The target is a polyketide cyclase from Actinomycetes. The site on it spans a helical surface and neighboring strands and loops, and the binder is a nanobody. All structures and binding effects described here are computed, and none has been measured.

Target sequence: MARRDLVTGATTEVTVTVDLPPERVWDLAVDVTRIGEWSPECVRAGWTSRAGAVPRAGDRFRARNRYPDGFVATVECVVTEAVRPAVFAWVVLDDARDAARPGSLWRYDLRAAGKGTVVTQTFTHGPGLTGLREGAESGLGPEVVAGRLAQLRRNMTVTLRAMAGAAGR

Starting nanobody: QVQLQESGGGLVQAGGSLRLSCKASGISIGNPLMTWYRQAPGKERELVALILPFGLTPTVDSVKGRFTISRDNVQNTVYLEMNNLKPEDTAVYYCNADRRSLGLDYWGQGTQVTVSS

Here is the predicted structure of the unmutated complex.
């Protein structure tokens, strides 16, 4: 009997505290055009829909990622939830471009904590076809998944700390 | 027309080193999963190392610490650096480019590595 894959549902998250109110932190998090200031992997992103000043579910953006070996990939993203100042969530599409069966799911959850904000960013691998899935299914699956989750957790930590640093100034 | 061409094999003494190259034409090596396999006489082809789009380069246990896969996207070439070679590393080494979303599965012709004791 085929086993459930090692990739669908694979997840990691990072939590930091930021010394700003949730509205200010949320506004930084949703400005995808600034992600290149914080992220070690995503070098730039831009909205491809004609979204207004405030993003909402169904809005789309495109992101360009650069990996440690210099490989560059472009991904299409669809916002799934945007509830200021608490939630910003999106999916990253695979080549099938079905937002109900994405390559990955990403979210920020923000909670007020005194005068500051507790920020959690979560990555979850979706059912879609991705480079991680292809690599894991070619062999060495547990090592491939663990390695990518560790890489993502490091990148997310850097991102959140950079955002927190910019916000505090 | 897609071609993968391996080179750099040869005869080497145990403990020696070789660097294999896989030069691609007609396809960019940045998109597909790039993998080295090997096949020893009388054995099935086995995975050696793969390079993921994220820059992770896992290797099988039998070569861990001795073999390193890498790529140069400008030269469109994938490498396998093999150090501290052992007689059991003797095999034909194949480069593979695979992208299942496009139904792509390309193999090179192979390069012979022979490690004498």

Numbering is sequential along each chain and follows no antibody scheme. In the starting design, which is the current lead until a mutant displaces it, CDR2 lies against target residues Y67, G131, L132, V144 and R148. CDR3 meets the target's acidic D95, E134 and E137, while the framework covers target L140.

The first mutant has L to I at position 50 and L to F at position 52, both in CDR2. L50 grazes target G135, G139 and L140, and L52 rests on target V144. Predicted affinity falls sharply. I50 stays marginal, while F52 adds contacts with target G131 and G135. The ring may be too bulky so near the helix backbone, though the two substitutions are not separated.

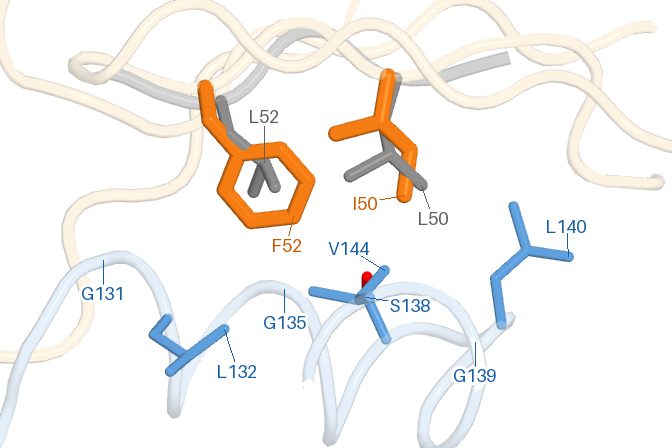
L to I at position 50 and L to F at position 52 near target G131, G135, L140 and V144, with old side chains gray, new ones orange and target residues blue. Each close-up shows one of several predicted models, with close polar atoms joined by dashes; the discussion ignores those that don't recur across predictions.

The next mutant combines G to M at position 55 with L to R at position 56. In CDR2, G55 has no stable partner, whereas L56 lies on target G147 and R148. The modelled interaction gets weaker. M55 takes over those contacts, R56 holds none, and binder K64 loses its salt bridge to target E143. Placing a positive charge near target R148 is a plausible cost.

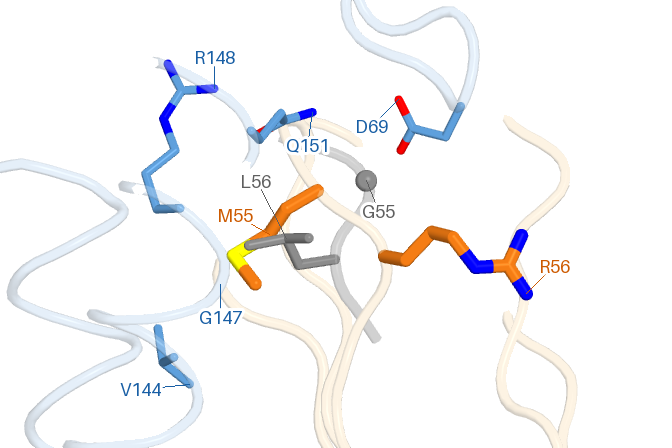
G to M at position 55 and L to R at position 56, near target G147 and R148.

F to L at position 54 comes with G to K at position 55. Unlike G55, F54 is well engaged, touching target Y67, G131, L132 and R148 and making a backbone hydrogen bond to target Q151. This mutant is far inferior by the score. It cannot be placed reliably on the target, so no contacts are available to explain the loss.

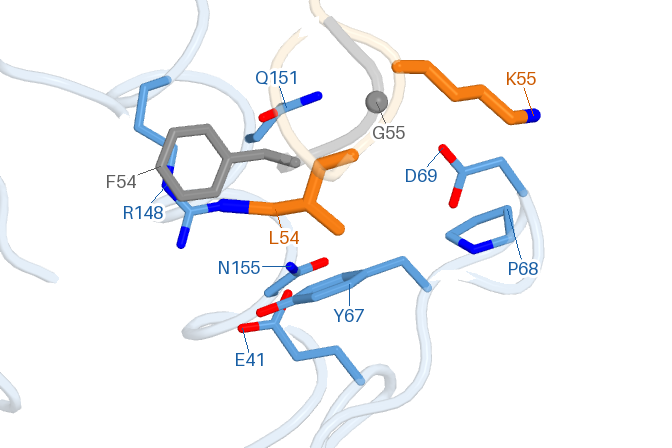
F to L at position 54 and G to K at position 55, with target Y67, R148 and Q151.

Another mutant pairs N to E at position 31, in CDR1, with G to A at position 55. N31 only brushes target F71, and G55 is unengaged. Predicted affinity rises, and this becomes the current lead. E31 has no persistent contact here, but A55 settles against target P68 and D69, and binder L56 reaches target Q151. The added methyl group may fill a small gap, although either substitution could be responsible.

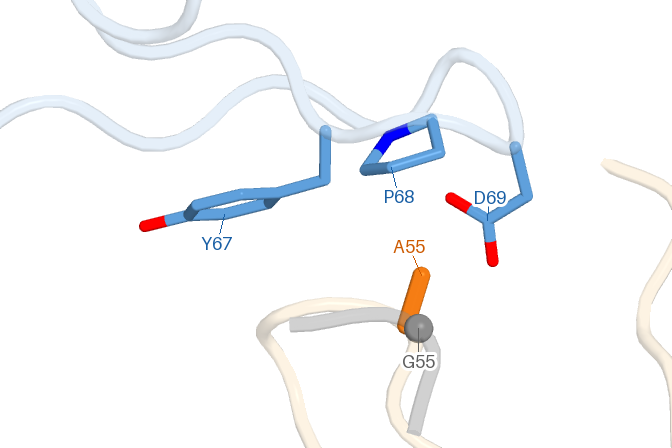
G to A at position 55, beside target Y67, P68 and D69.

L to P at position 56 replaces a side chain now lying across target G147, R148 and Q151. The modelled interaction gets much weaker. P56 keeps only target G147, and neighboring CDR2 contacts rearrange. Proline has less reach than leucine and restricts the backbone, so it probably both uncovers the target surface and distorts the loop.

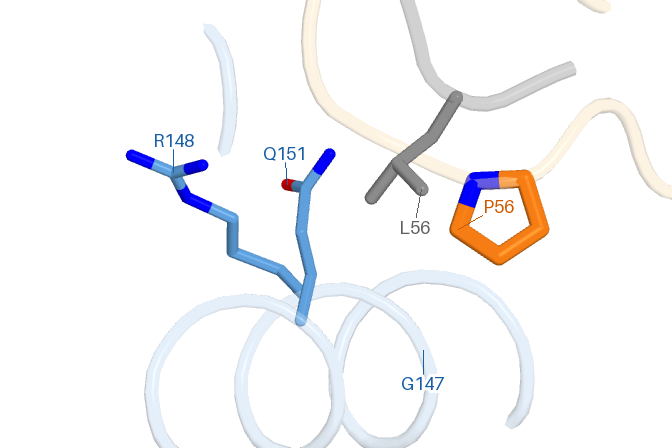
L to P at position 56, with target G147, R148 and Q151.

Next come I to L at position 51 in CDR2 and S to G at position 101 in CDR3. I51 skims target D69, while S101 hydrogen-bonds to target D95 and also touches target L129. The result is inferior by the score. L51 has no lasting contact, and G101 only grazes target L129 and E134. Losing the hydroxyl that pairs with the aspartate may matter, but position 51 could contribute too.

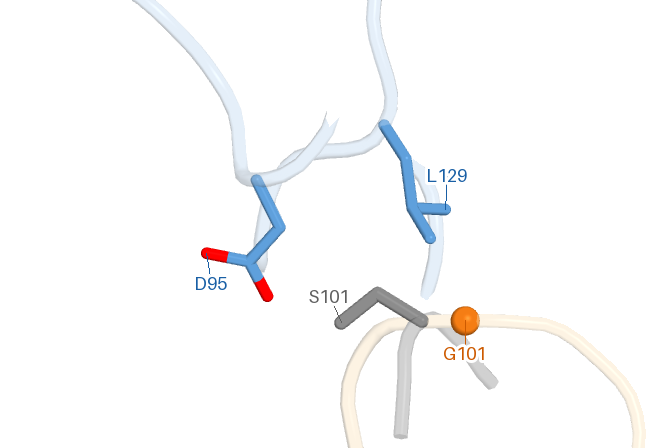
S to G at position 101, near target D95 and L129.

P to L at position 53 accompanies F to I at position 54. In CDR2, P53 sits on target G131, and F54 meets target Y67, L132, R148 and Q151. Predicted affinity is essentially unchanged. L53 reaches target Y67, F71 and A73, while I54 keeps the phenylalanine's partners except L132. The leucine's new contacts may offset the loss of the ring.

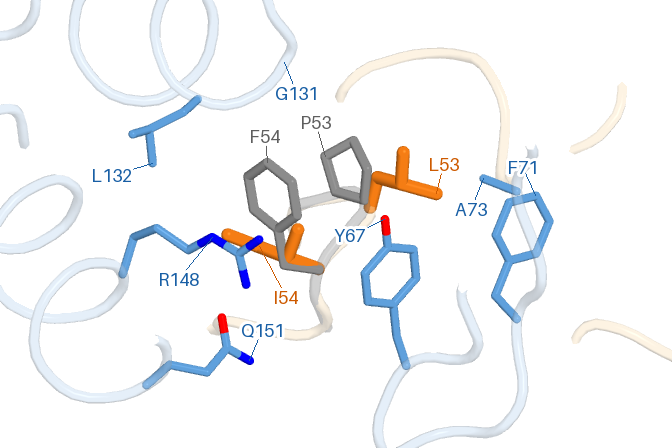
P to L at position 53 and F to I at position 54, with target Y67, F71, A73 and R148.

In CDR1, L to R at position 33 alters a residue that sits on target G135. Predicted affinity falls. R33 hydrogen-bonds to the backbone of target E134, but binder L56 loses target Q151 and binder S101 fits less closely against target D95. Glycine leaves a helix surface shallow, and a long, charged side chain may suit it less well than leucine.

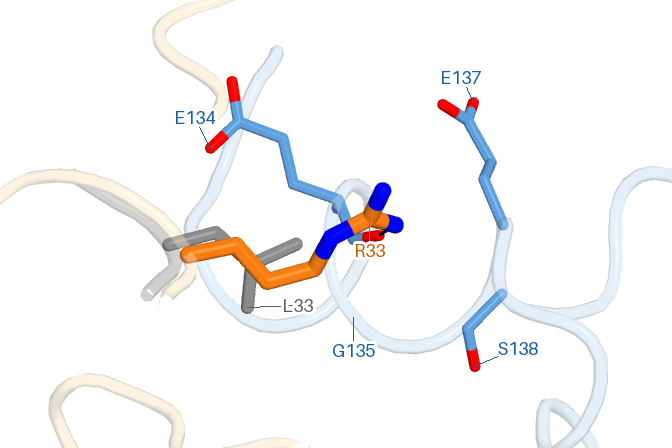
L to R at position 33, near target E134 and G135.

L to N at position 33 replaces the same leucine on target G135 with a polar residue of similar size. The modelled interaction holds about level. N33 hydrogen-bonds to the backbone of target G131, and binder L50 now covers target G135. These contacts may compensate for the missing leucine.

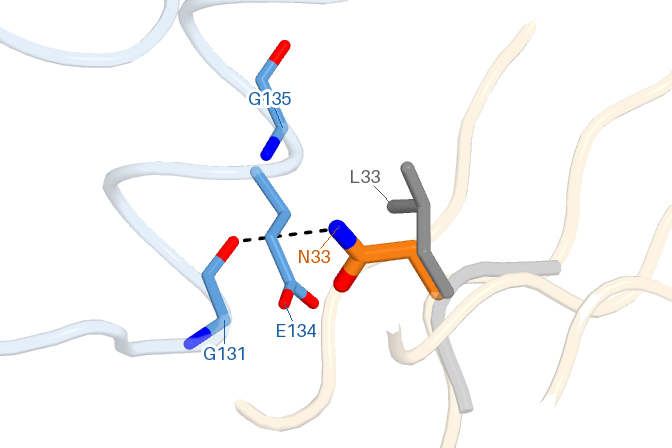
L to N at position 33, with target G131, E134 and G135.

With L to K at position 33, the residue facing target G135 becomes a flexible cation. This mutant is inferior by the score. Like arginine, K33 hydrogen-bonds to the backbone of target E134, and the same contacts of binder L56 and S101 disappear. The repetition suggests that a long, positive side chain here shifts the rest of the interface.

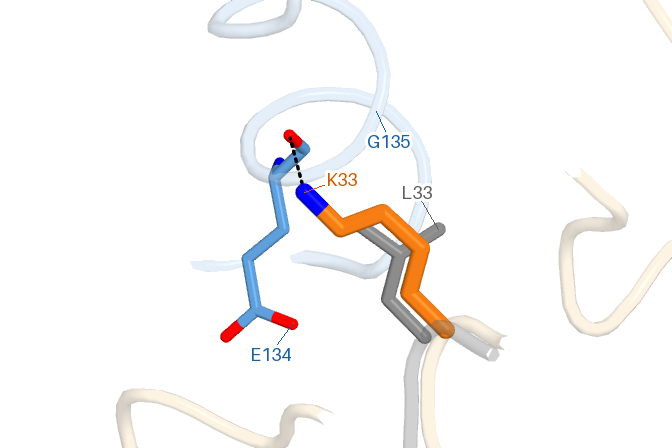
L to K at position 33, beside target E134 and G135.

D to K at position 98 reverses the charge of a CDR3 residue that only brushes target E134. The modelled interaction gets stronger, making this the current lead. K98 lies against target E134, and binder L102 gains contact with target D95. Lysine forms no salt bridge here, so the benefit probably comes from closer contact and from removing a negative charge beside an acidic patch.

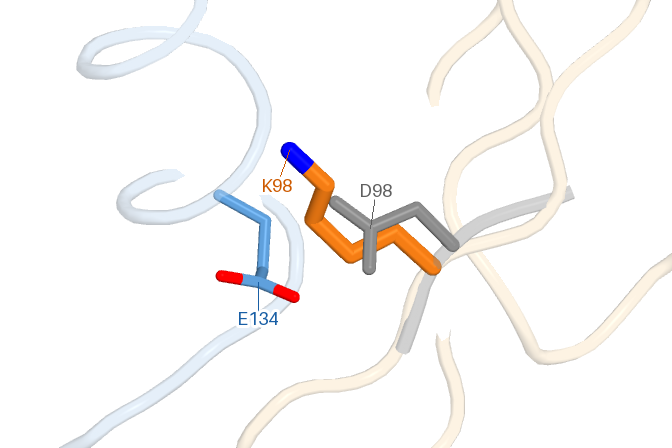
D to K at position 98, beside target E134.

Further along CDR3, L to R at position 102 changes the leucine now touching target D95. Predicted affinity hardly moves. R102 retains the contact and adds a salt bridge to that aspartate. The cost of drawing both charges out of water may cancel their attraction.

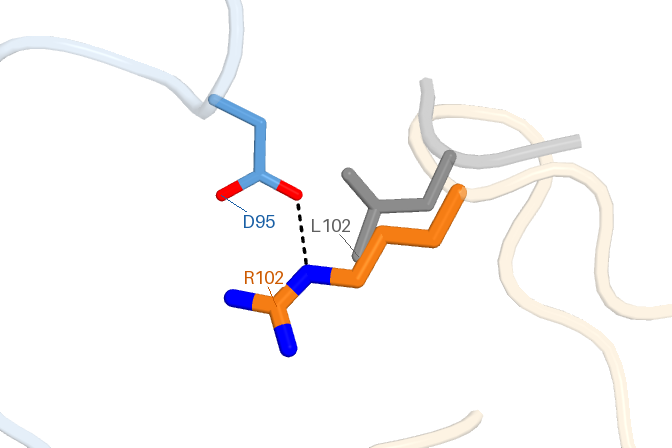
L to R at position 102, beside target D95.

T to H at position 59 in CDR2 is paired with R to Y at position 100 in CDR3. T59 skims target L140 and E143, while R100 forms salt bridges with target E134 and E137. The modelled interaction gets weaker. H59 remains peripheral, and Y100 keeps a backbone hydrogen bond to target E134 but cannot make the salt bridges. Their loss is the likelier cause, though neither substitution is tested alone.

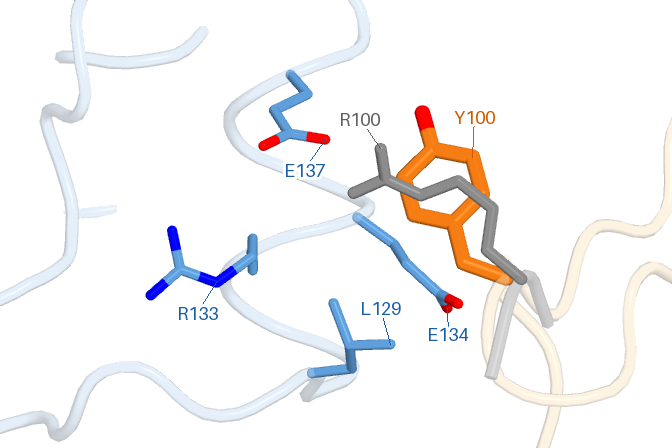
R to Y at position 100, near target E134 and E137.

Another mutant carries L to I at position 50 and R to L at position 99. L50 lightly touches target G135, S138, L140 and V144, and R99 in CDR3 forms a salt bridge with target D95. Predicted affinity falls. I50 rests on target L140, L99 only grazes target E134, and binder K98 and S101 each lose a contact. Either the lost charge or isoleucine's branching near the backbone could be responsible.

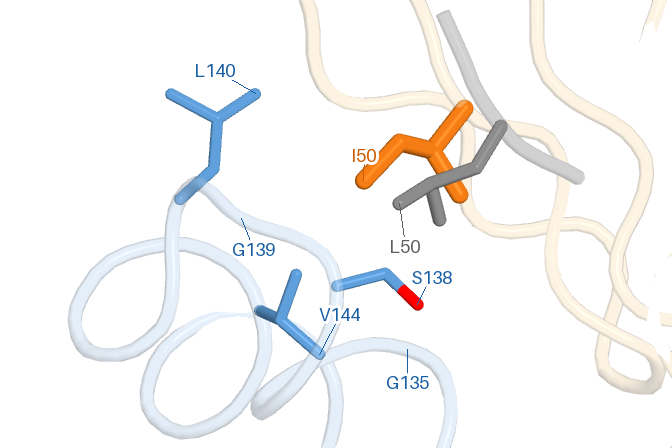
L to I at position 50, with target G135, L140 and V144.

L to T at position 52 puts a smaller, polar residue where leucine rests on target V144. Superior by the score, this mutant becomes the current lead. T52 hardly reaches that valine, but binder L56 now covers it, and binder L50 closes on target L140. A shorter side chain may let its neighbors seat better, which also fits the poor result of the mutant carrying F52.

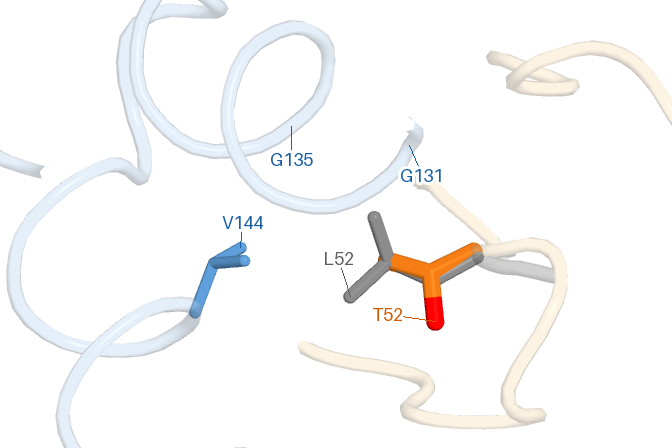
L to T at position 52, with target G131, G135 and V144.

I to V at position 51 comes with R to S at position 99. I51 brushes target D69, and R99 pairs with target D95. The two designs are about equal by the score. V51 keeps its light contact, while S99 only skims target E134, and binder S101 loses its hydrogen bond to target D95. Unless valine compensates, those bonds appear dispensable, which cautions against blaming them alone for the earlier declines involving positions 99 and 101.

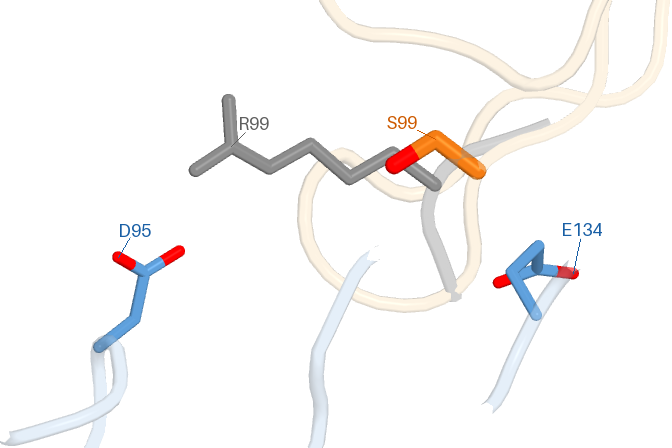
R to S at position 99, near target D95 and E134.

L to G at position 33 removes a side chain now lying on target E134 and G135. The modelled interaction gets weaker. G33 has no stable partner, binder E31 loses target F71, and binder L56 loses target V144. Together with the other substitutions here, this suggests that the position needs a medium-sized side chain.

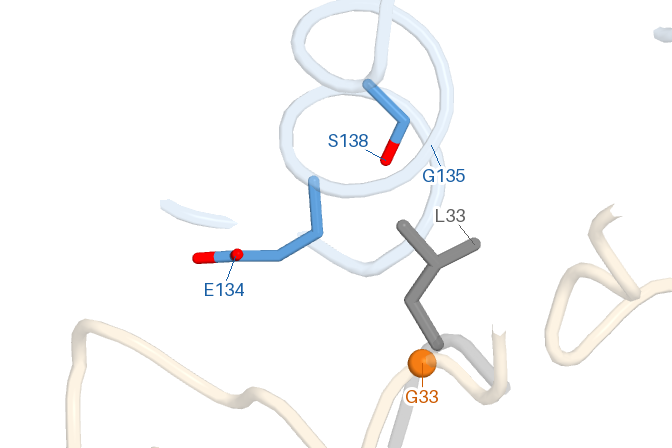
L to G at position 33, near target E134, G135 and S138.

The best design overall carries N to E at position 31, L to T at position 52, G to A at position 55 and D to K at position 98. Its predicted affinity is far above that of the start, and its interface is modelled with confidence.

Final nanobody: QVQLQESGGGLVQAGGSLRLSCKASGISIGEPLMTWYRQAPGKERELVALITPFALTPTVDSVKGRFTISRDNVQNTVYLEMNNLKPEDTAVYYCNAKRRSLGLDYWGQGTQVTVSS

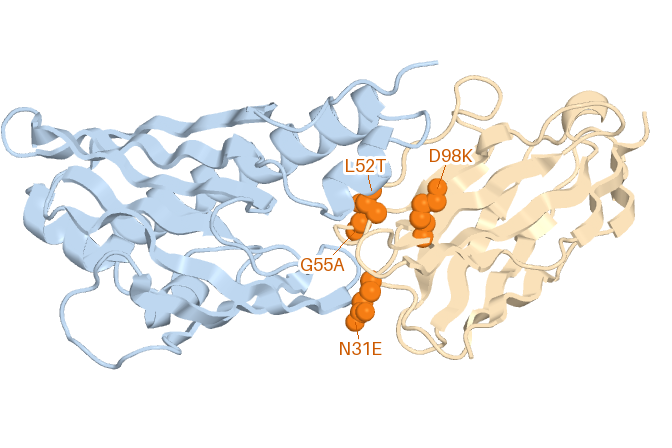
The final complex, with the target pale blue, the binder pale orange and the side chains that differ from the start shown as orange spheres.

The predictions favor a largely hydrophobic CDR2 at the core of the interface. Binder F54 covers target Y67, G131, L132 and R148, and binder L56 spans target V144, G147 and R148. Isoleucine at 54 is tolerated alongside leucine at 53. Small residues do best around these anchors, with threonine at 52 and alanine at 55, although the alanine's contribution is not separated from that of E31. Binder L47, L50, P58 and V60 surround target L140, while framework K64 and R71 pair with target E143 and D69, respectively.

Opposite target E134 and E137, the predictions favor positive charge in CDR3, with lysine at 98 and arginine at 100. Salt bridges to target D95 seem to matter less. Binder position 33 suits a medium-sized residue such as leucine or asparagine.

The clearest choices to avoid in the binder are proline at 56, aspartate at 98, and arginine, lysine or glycine at 33. Isoleucine at 50, a bulky ring at 52, long side chains at 55, arginine at 56, tyrosine at 100 and glycine at 101 also look unfavorable in the predictions, though each appears only alongside another substitution.